Fitting an antibody to the helices of an ESAT-6-like protein

A helical surface that mixes small and oily side chains with charged ones poses a chemical problem: a binder must cover the nonpolar patches without cutting polar groups off from water and leaving them unpaired. Here the target is an ESAT-6-like protein from Micrococcales, and the binder is an antibody Fv. All structures and binding effects are computed, not measured, and may be mistaken.

Target sequence: MSAVFSVDTERISAASADIGHISAEIETQVAAMMGRLTALQDAWQGSASAGFQGVMSQWRGTQSQVRESLESVNRLLQQAGVQYADTEQANTAMFR

Starting antibody: VH: EVQLVESGGGLVQPGGSLRLSCAASGFTLSSYLIHWVRQAPGKGLEWVGLIYPGFGGTIYDPKFQDRATISADNSKNTAYLQMNSLRAEDTAVYYCARMDWDGKEYWGQGTLVTVSS VL: DIQMTQSPSSLSASVGDRVTITCRASRDIGGVVNWYQQKPGKAPKVLIYYAKLLEEGVPSRFSGSGSGTDYTLTISSLQPEDFATYYCLQSYKFPFTFGQGTKVEIK

A model of the two together, with the target as the first chain:
């Protein structure tokens, strides 16, 4: 009964590793965008340069937010794993 | 202060195995990509792979994928590189590194692996 | 895989010289290139990131340029502490790949 209703920890671990791989790829694509924008920095003059610097600053902020979001997903998956294991332990102890 | 310290290097016979450690301090390992890079004596730098320790996801240079396993123990704040079927060309200093998007990088001092027949 | 072809493999120069090192990528890497300095027995130290941005604490005599497939590290006036080996790294796509290195030696 508990095995039927328990979370498959191997499936959670495999999904977490897949999300980790995808997360590393996302970080790489965010860096690629920053590289492209940095390469364009010299193309702007006058007031357009100030506007472009604003876009650059926003993109650096976006990089930080992507990393924070990935970290939040990481914490939620770790917390869900721990919380589920504690619940299984409590349920087993209750039926002794 | 952010620090990475490699250990576990040494002399190994061809065909042997070795597990290298990368102990992190000053930051939570599970939150960052950790890279492994090696350098044969007198040669250039070579990227081996990475781990995202909180997720457990790894990426390898294909030429190491059959022989290398990157892992982490988040409770010890430590990443690992396991190398199997070692050959003379695997003789190198092995570094671990954290490479942040804002250009900040943190490298260990390296650990020497010598594979000698 | 993206190959990084670095040239020259070595050069001899005098203090005060202008030094130029190039990396060519086998495909467009969007400026996602770092430049490193490495001295014997030490870990690499990043000088330039995103092809053009100077790392904190790195002297202004170092500069980076380029786009697409062609990237350049320039040392405008070589100093005694600049004799080292220099590497480029693309981190645009996995696997990450380094150039083979450029050793800058005293003439």
């Amino acid at each position: 009964m508990s095995a039927v209703f328990s979370v498959d920890t191997e499936r959670i671990s495999a999904a977490s590793a897949d999300i980790g791989h995808i997360s590393a790829e996302i970080e790489t694509q965010v860096a690629a965008m920053m590289g492209r924008l940095t390469a364009l920095q010299d193309a702007w003059q006058g007031s357009a340069s100030a506007g472009f610097q604003g876009v650059m600053s926003q993109w650096r902020g976006t990089q930080s937010q992507v990393r924070e979001s990935l970290e939040s997903v990481n914490r939620l998956l770790q917390q869900a794993g721990v919380q589920y294991a504690d619940t299984e332990q409590a349920n087993t102890a209750m039926f002794r | 202060e952010v620090q990475l310290v490699e250990s576990g290097g040494g002399l190994v016979q061809p065909g042997g195995s070795l597990r290298l450690s990368c102990a992190a301090s000053g930051f939570t390992l599970s939150s960052y990509l950790i890279h492994w890079v090696r350098q044969a004596p007198g040669k250039g730098l070579e990227w081996v792979g990475l781990i995202y320790p909180g997720f457990g996801g790894t990426i390898y240079d294909p030429k190491f994928q059959d022989r290398a396993t990157i892992s982490a123990d988040n409770s010890k704040n430590t990443a690992y590189l396991q190398m199997n079927s070692l050959r003379a060309e695997d003789t190198a200093v092995y570094y671990c590194a954290r490479m942040d998007w804002d250009g900040k990088e943190y490298w260990g001092q390296g650990t020497l692996v010598t594979v000698s027949s | 895989d993206i190959q990084m072809t670095q040239s020259p493999s070595s050069l001899s120069a005098s203090v005060g010289d202008r030094v130029t090192i190039t990396c060519r990528a086998s495909r467009d890497i969007g400026g996602v290139v770092n430049w490193y300095q490495q001295k014997p027995g030490k870990a690499p130290k990043v000088l330039i990131y995103y092809a053009k941005l100077l790392e904190e604490g790195v002297p202004s005599r170092f500069s980076g340029s380029g786009s697409g497939t062609d990237y350049t590290l320039t040392i405008s006036s070589l100093q005694p502490e600049d004799f080292a080996t220099y590497y480029c790294l693309q981190s645009y796509k996995f696997p990450f790949t380094f150039g083979q290195g450029t050793k800058v030696e005293i003439k």

H: and L: mark heavy-chain and light-chain residues; target residues have no prefix. Numbering is sequential along each chain. Each step edits the incumbent, the best design so far, and is compared with it.

Would you expect H:F55N to strengthen, weaken or preserve binding? It weakens it greatly, by this estimate. In CDR-H2, the H:F55 ring nestles among I19, G20, S23, V73, N74 and L77. Asparagine yields no reliable model of the complex, so its contacts are unknown, but a small polar amide probably suits this largely oily pocket poorly.

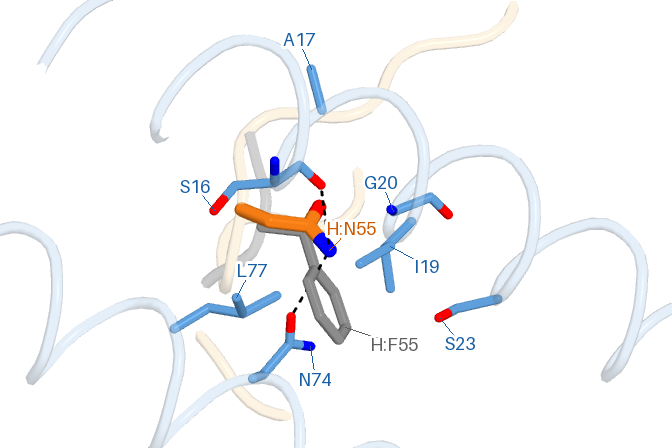
H:F55N at target S16, I19, G20, N74 and L77, with the old side chain gray, the new one orange and target residues blue. Dashes in these pictures mark polar contacts in a single prediction; only those that persist from model to model count as bonds in the text.

Is L:F94Y an improvement over the incumbent? Yes, a predicted improvement. This CDR-L3 ring still rests against A24, E25 and T28, and its new hydroxyl hydrogen-bonds to the A24 backbone. Adding a polar link while keeping the fit plausibly outweighs losses elsewhere, including the bond from H:Y52 to E27. The edit is carried forward.

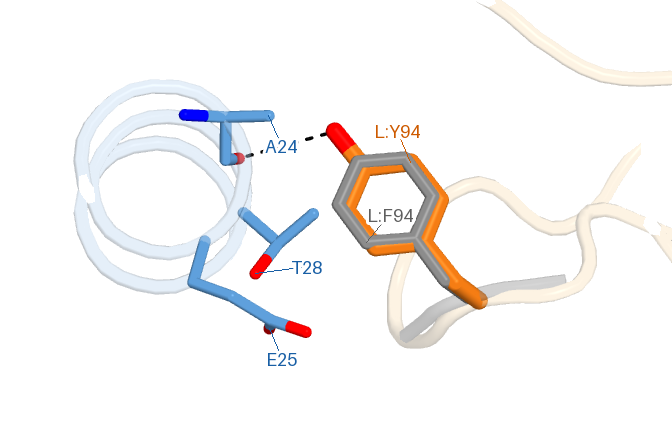
L:F94Y beside target A24, E25 and T28.

Does H:S31Y + L:G30A bind more tightly than the incumbent? Yes, much more tightly in the model. In CDR-H1, serine touches only E71, whereas tyrosine spreads across E71, N74 and R75 and hydrogen-bonds to R75. In CDR-L1, alanine turns a glancing approach into contact with A32 and R36, with a backbone hydrogen bond to R36. H:S30 gains a bond to Q78, and H:Y52 regains E27. Broader coverage may explain the gain, though neither edit can be credited alone. Both are kept.

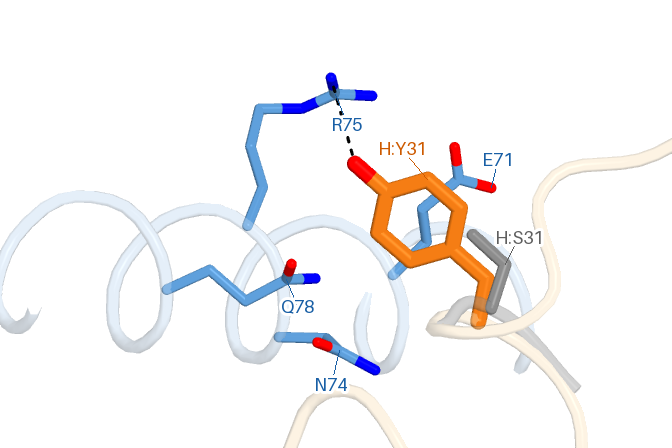
H:S31Y with target E71, N74, R75 and Q78.

What is your estimate for H:I59L + L:Y50E: stronger, weaker or unchanged binding? Far weaker, by this prediction. Leucine in CDR-H2 touches H21 just as isoleucine does. In CDR-L2, glutamate forms a salt bridge with R60 but gives up tyrosine's hold on A31, M34 and T38. Uncovering that patch may be costly, although the edits are not separated. The incumbent stays.

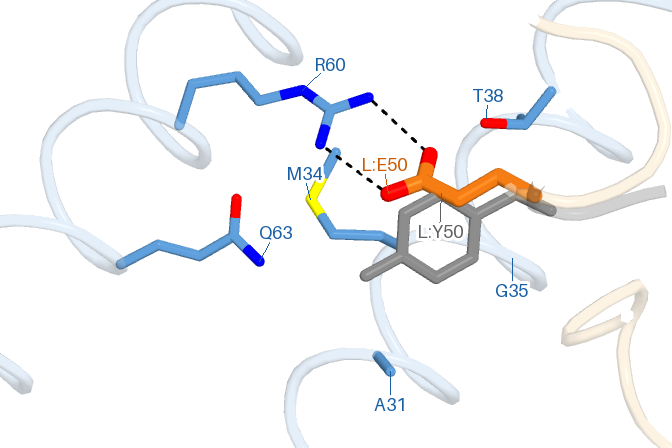
L:Y50E with target A31, M34, T38 and R60.

Does L:G31N improve on the incumbent? No, it is predicted to be on par. Asparagine in CDR-L1 meets G35, which glycine only grazes, while L:A30 loses its backbone bond to R36. The changes may cancel, and glycine remains.

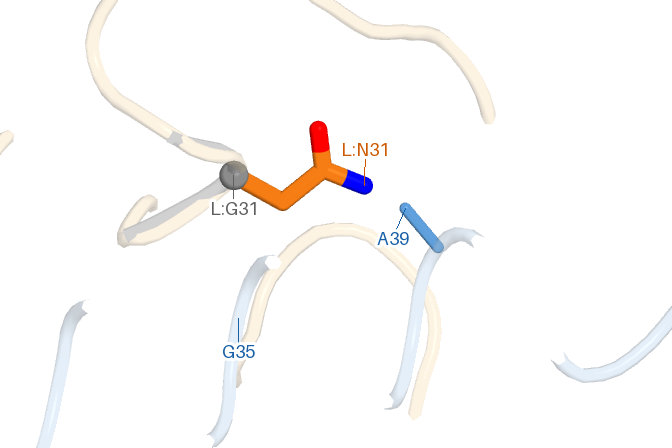
L:G31N near target G35 and A39.

Does the H:F55L variant hold the target more tightly? No, about as tightly in the model. Leucine loses V73 but still contacts I19, G20, N74 and L77, and keeps the backbone bond to A17. Taken with the asparagine result, this suggests that the pocket needs hydrophobic bulk more than aromaticity. Phenylalanine stays.

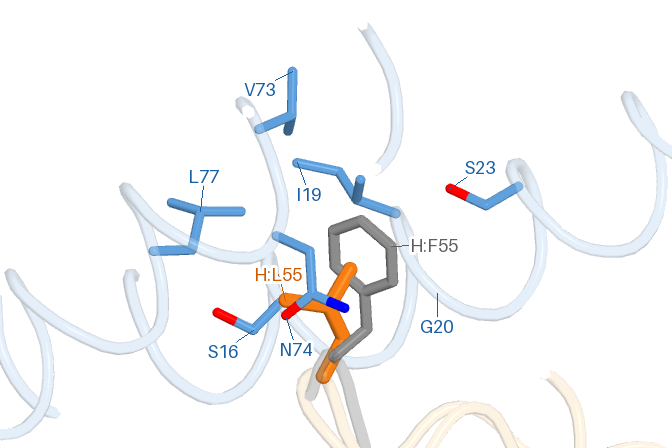
H:F55L among target I19, G20, V73, N74 and L77.

Should H:G54Q + H:I59L strengthen, weaken or preserve binding? The pair weakens it sharply, by this estimate. Leucine again keeps H21. Glutamine touches N74, which the CDR-H2 glycine only skirts, but H:S30 loses its bonds to N74 and Q78, and H:Y31 loses N74. The added side chain may crowd CDR-H1, though leucine could share the blame. Neither edit is kept.

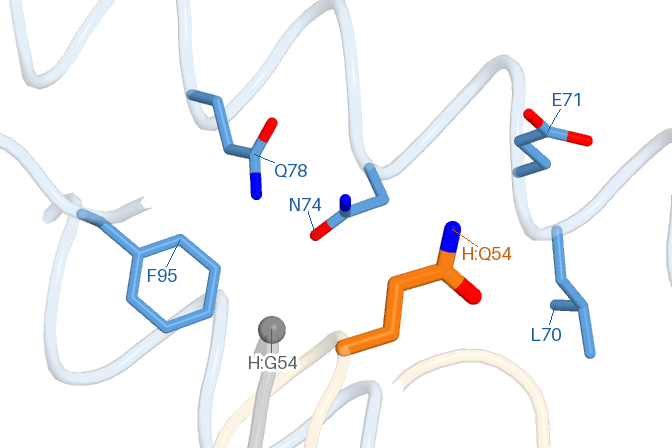
H:G54Q with target L70, E71, N74 and Q78.

Is H:Y32E an advance on the incumbent? No, it is a predicted step backward. This CDR-H1 tyrosine only brushes R67, and glutamate makes a salt bridge with it. Meanwhile H:W101 in CDR-H3 loses its bond to the E27 backbone. The contacts do not clearly explain the decline, and the edit is dropped.

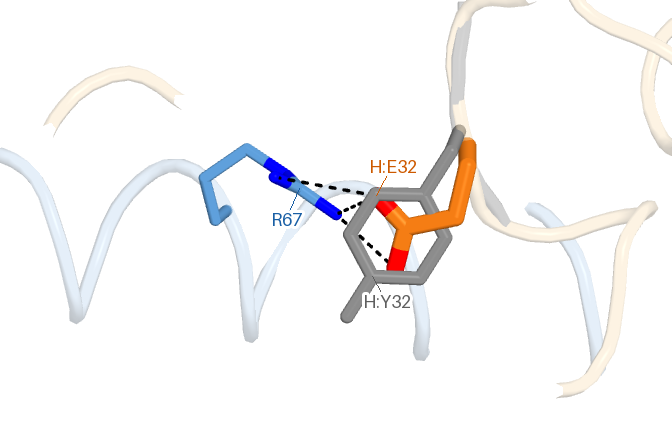
H:Y32E beside target R67.

Does H:Y52N + H:G54Q bind more tightly than the incumbent? No, far less tightly in the model. The CDR-H2 tyrosine lies against G20 and S23 and bonds to E27; the shorter asparagine reaches only G20, bonding to its backbone. Glutamine now touches E71, and the same H:S30 and H:Y31 contacts vanish as with H:G54Q + H:I59L. Either lost reach or crowding could be responsible, and both edits are discarded.

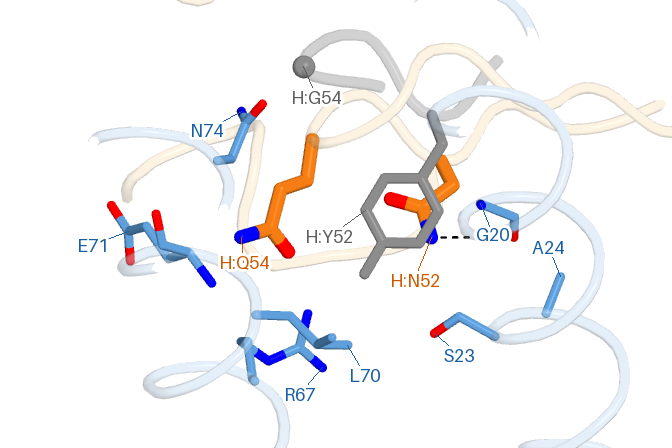
H:Y52N + H:G54Q with target G20, S23, E71 and N74.

Would you expect L:A30H to raise, lower or maintain affinity? It lowers it, by this estimate. Histidine still touches R36 but loses A32 and the backbone bond, and nearby L:D28 loses its salt bridge to R36. The ring seems too bulky for this arrangement, so alanine stays.

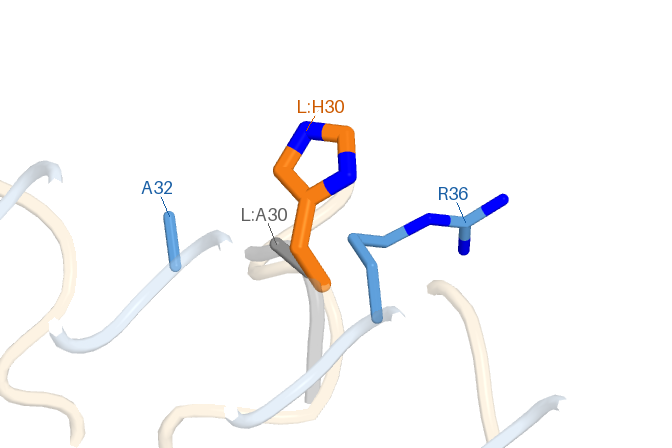
L:A30H beside target A32 and R36.

Is L:Y50R better than the incumbent? No, it is predicted to be worse. Tyrosine covers A31, M34 and T38, while arginine scarcely reaches M34. As with glutamate, a charged group appears to be a poor substitute for nonpolar contact here. The incumbent stands.

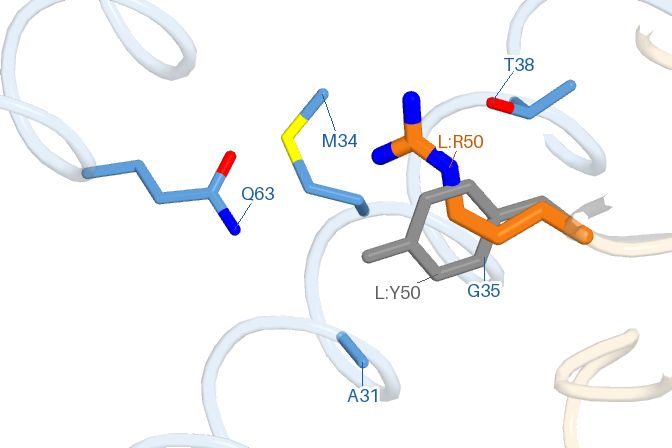
L:Y50R with target A31, M34 and T38.

Does L:Y50I tighten binding? No, modelled binding is about the same. Isoleucine loses T38 but retains A31 and M34, which both charged replacements give up. Hydrophobic cover of these residues seems to be what matters. With no gain, tyrosine remains.

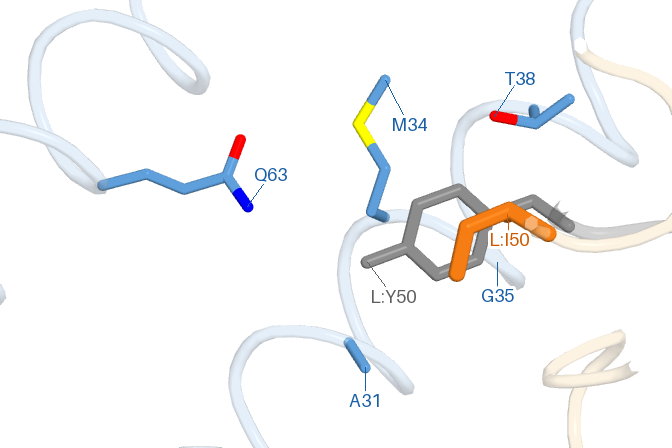
L:Y50I with target A31, M34 and T38.

Will L:L53R strengthen, weaken or preserve binding? It weakens it greatly, by this estimate. The CDR-L2 leucine leans on T38. Arginine hydrogen-bonds to T38 instead, but brings its positive charge near R60. Repulsion and lost nonpolar contact may outweigh the bond, and leucine stays.

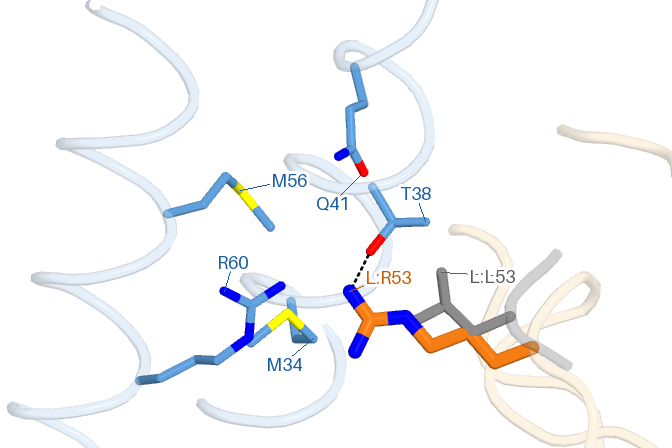
L:L53R with target M34, T38 and R60.

Is H:L33H an improvement on the incumbent? No, it is a large predicted setback. Histidine in CDR-H1 keeps leucine's contacts with A24 and E27 and adds a hydrogen bond to E27. However, H:Y52 loses its own bond to E27, and H:W101 shifts from that residue's backbone to its side chain. Burying a polar ring here may cost more than it returns. The edit is dropped.

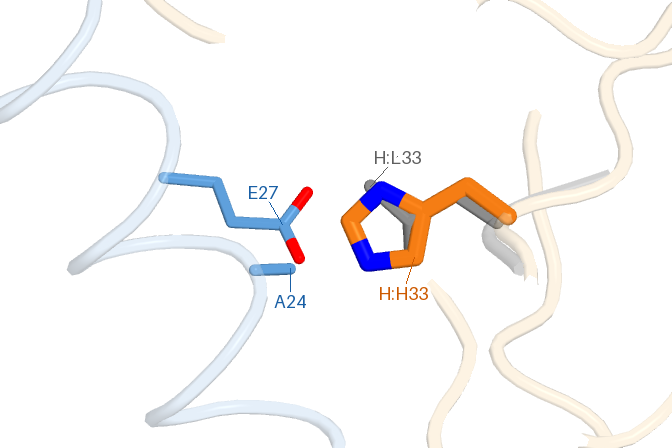
H:L33H against target A24 and E27.

Does H:Y52M bind more tightly than the incumbent? No, much less tightly in the model. Methionine keeps G20 but loses S23 and the bond to E27. That bond also disappears with L:F94Y and H:F55L without an overall penalty, so the ring's shape probably matters too. Tyrosine stays.

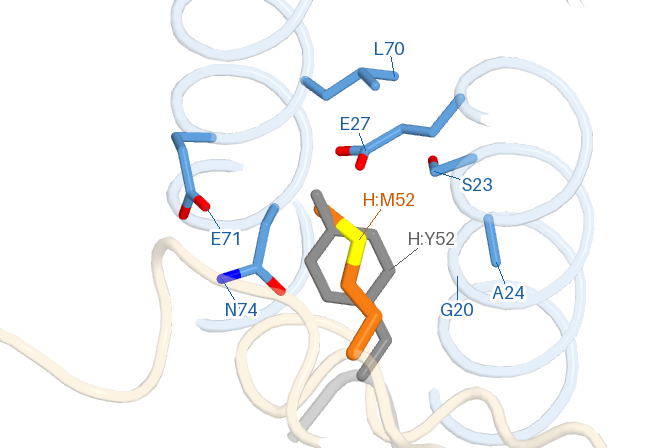
H:Y52M with target G20, S23, A24 and E27.

What would you estimate for H:Y32R: stronger, weaker or unchanged binding? Stronger, by this prediction. Arginine lies against R67, which tyrosine hardly touches, despite their like charges. H:Y52 gains contact with A24 and E27, and L:K52 forms a salt bridge with D42, though that bridge also appears in losing variants. Arginines can stack, which may help, but simple charge pairing explains neither this result nor the glutamate one. The edit is kept.

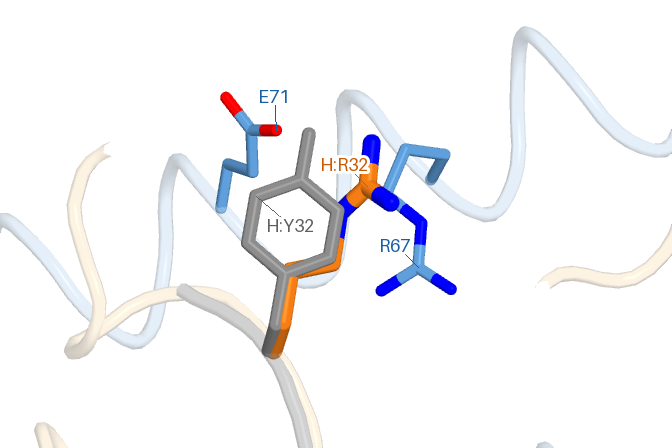
H:Y32R with target R67 and E71.

The best design overall carries H:S31Y + H:Y32R + L:G30A + L:F94Y. It is predicted to bind far better than the starting antibody, with a confidently modelled interface.

Final antibody: VH: EVQLVESGGGLVQPGGSLRLSCAASGFTLSYRLIHWVRQAPGKGLEWVGLIYPGFGGTIYDPKFQDRATISADNSKNTAYLQMNSLRAEDTAVYYCARMDWDGKEYWGQGTLVTVSS VL: DIQMTQSPSSLSASVGDRVTITCRASRDIAGVVNWYQQKPGKAPKVLIYYAKLLEEGVPSRFSGSGSGTDYTLTISSLQPEDFATYYCLQSYKYPFTFGQGTKVEIK

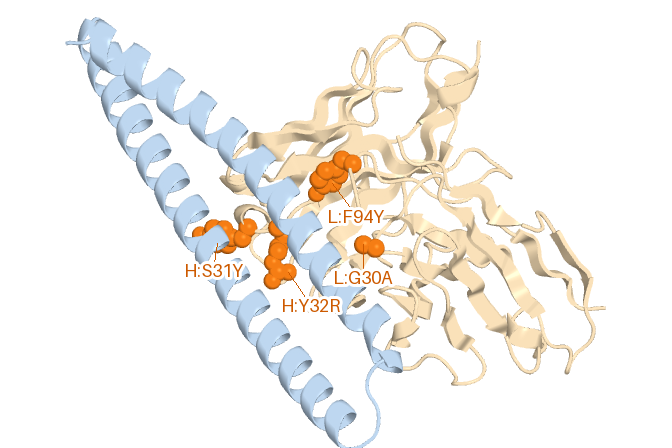
The final complex, with the target pale blue, the binder pale orange and side chains that differ from the start as orange spheres.

The predictions favor hydrophobic side chains at H:55, in the pocket lined by I19 and L77, and at L:50, over A31 and M34. Neither needs to be aromatic. They favor leucine at H:33 and L:53, and tyrosines that combine surface contact with hydrogen bonding: H:Y52 at E27, L:Y94 at A24 and, on paired evidence, H:Y31 at R75. H:W101, never edited, spans the helices from E27 to R67. Arginine is preferred at H:32, a small residue at L:30 and, less certainly, glycine at H:54.

They disfavor polar or charged replacements at the hydrophobic positions, positive charge near R60, and bulk that disturbs H:S30 or L:D28. On this target, a new hydrogen bond or salt bridge is no guarantee of better predicted binding, and looks most useful when the existing fit survives.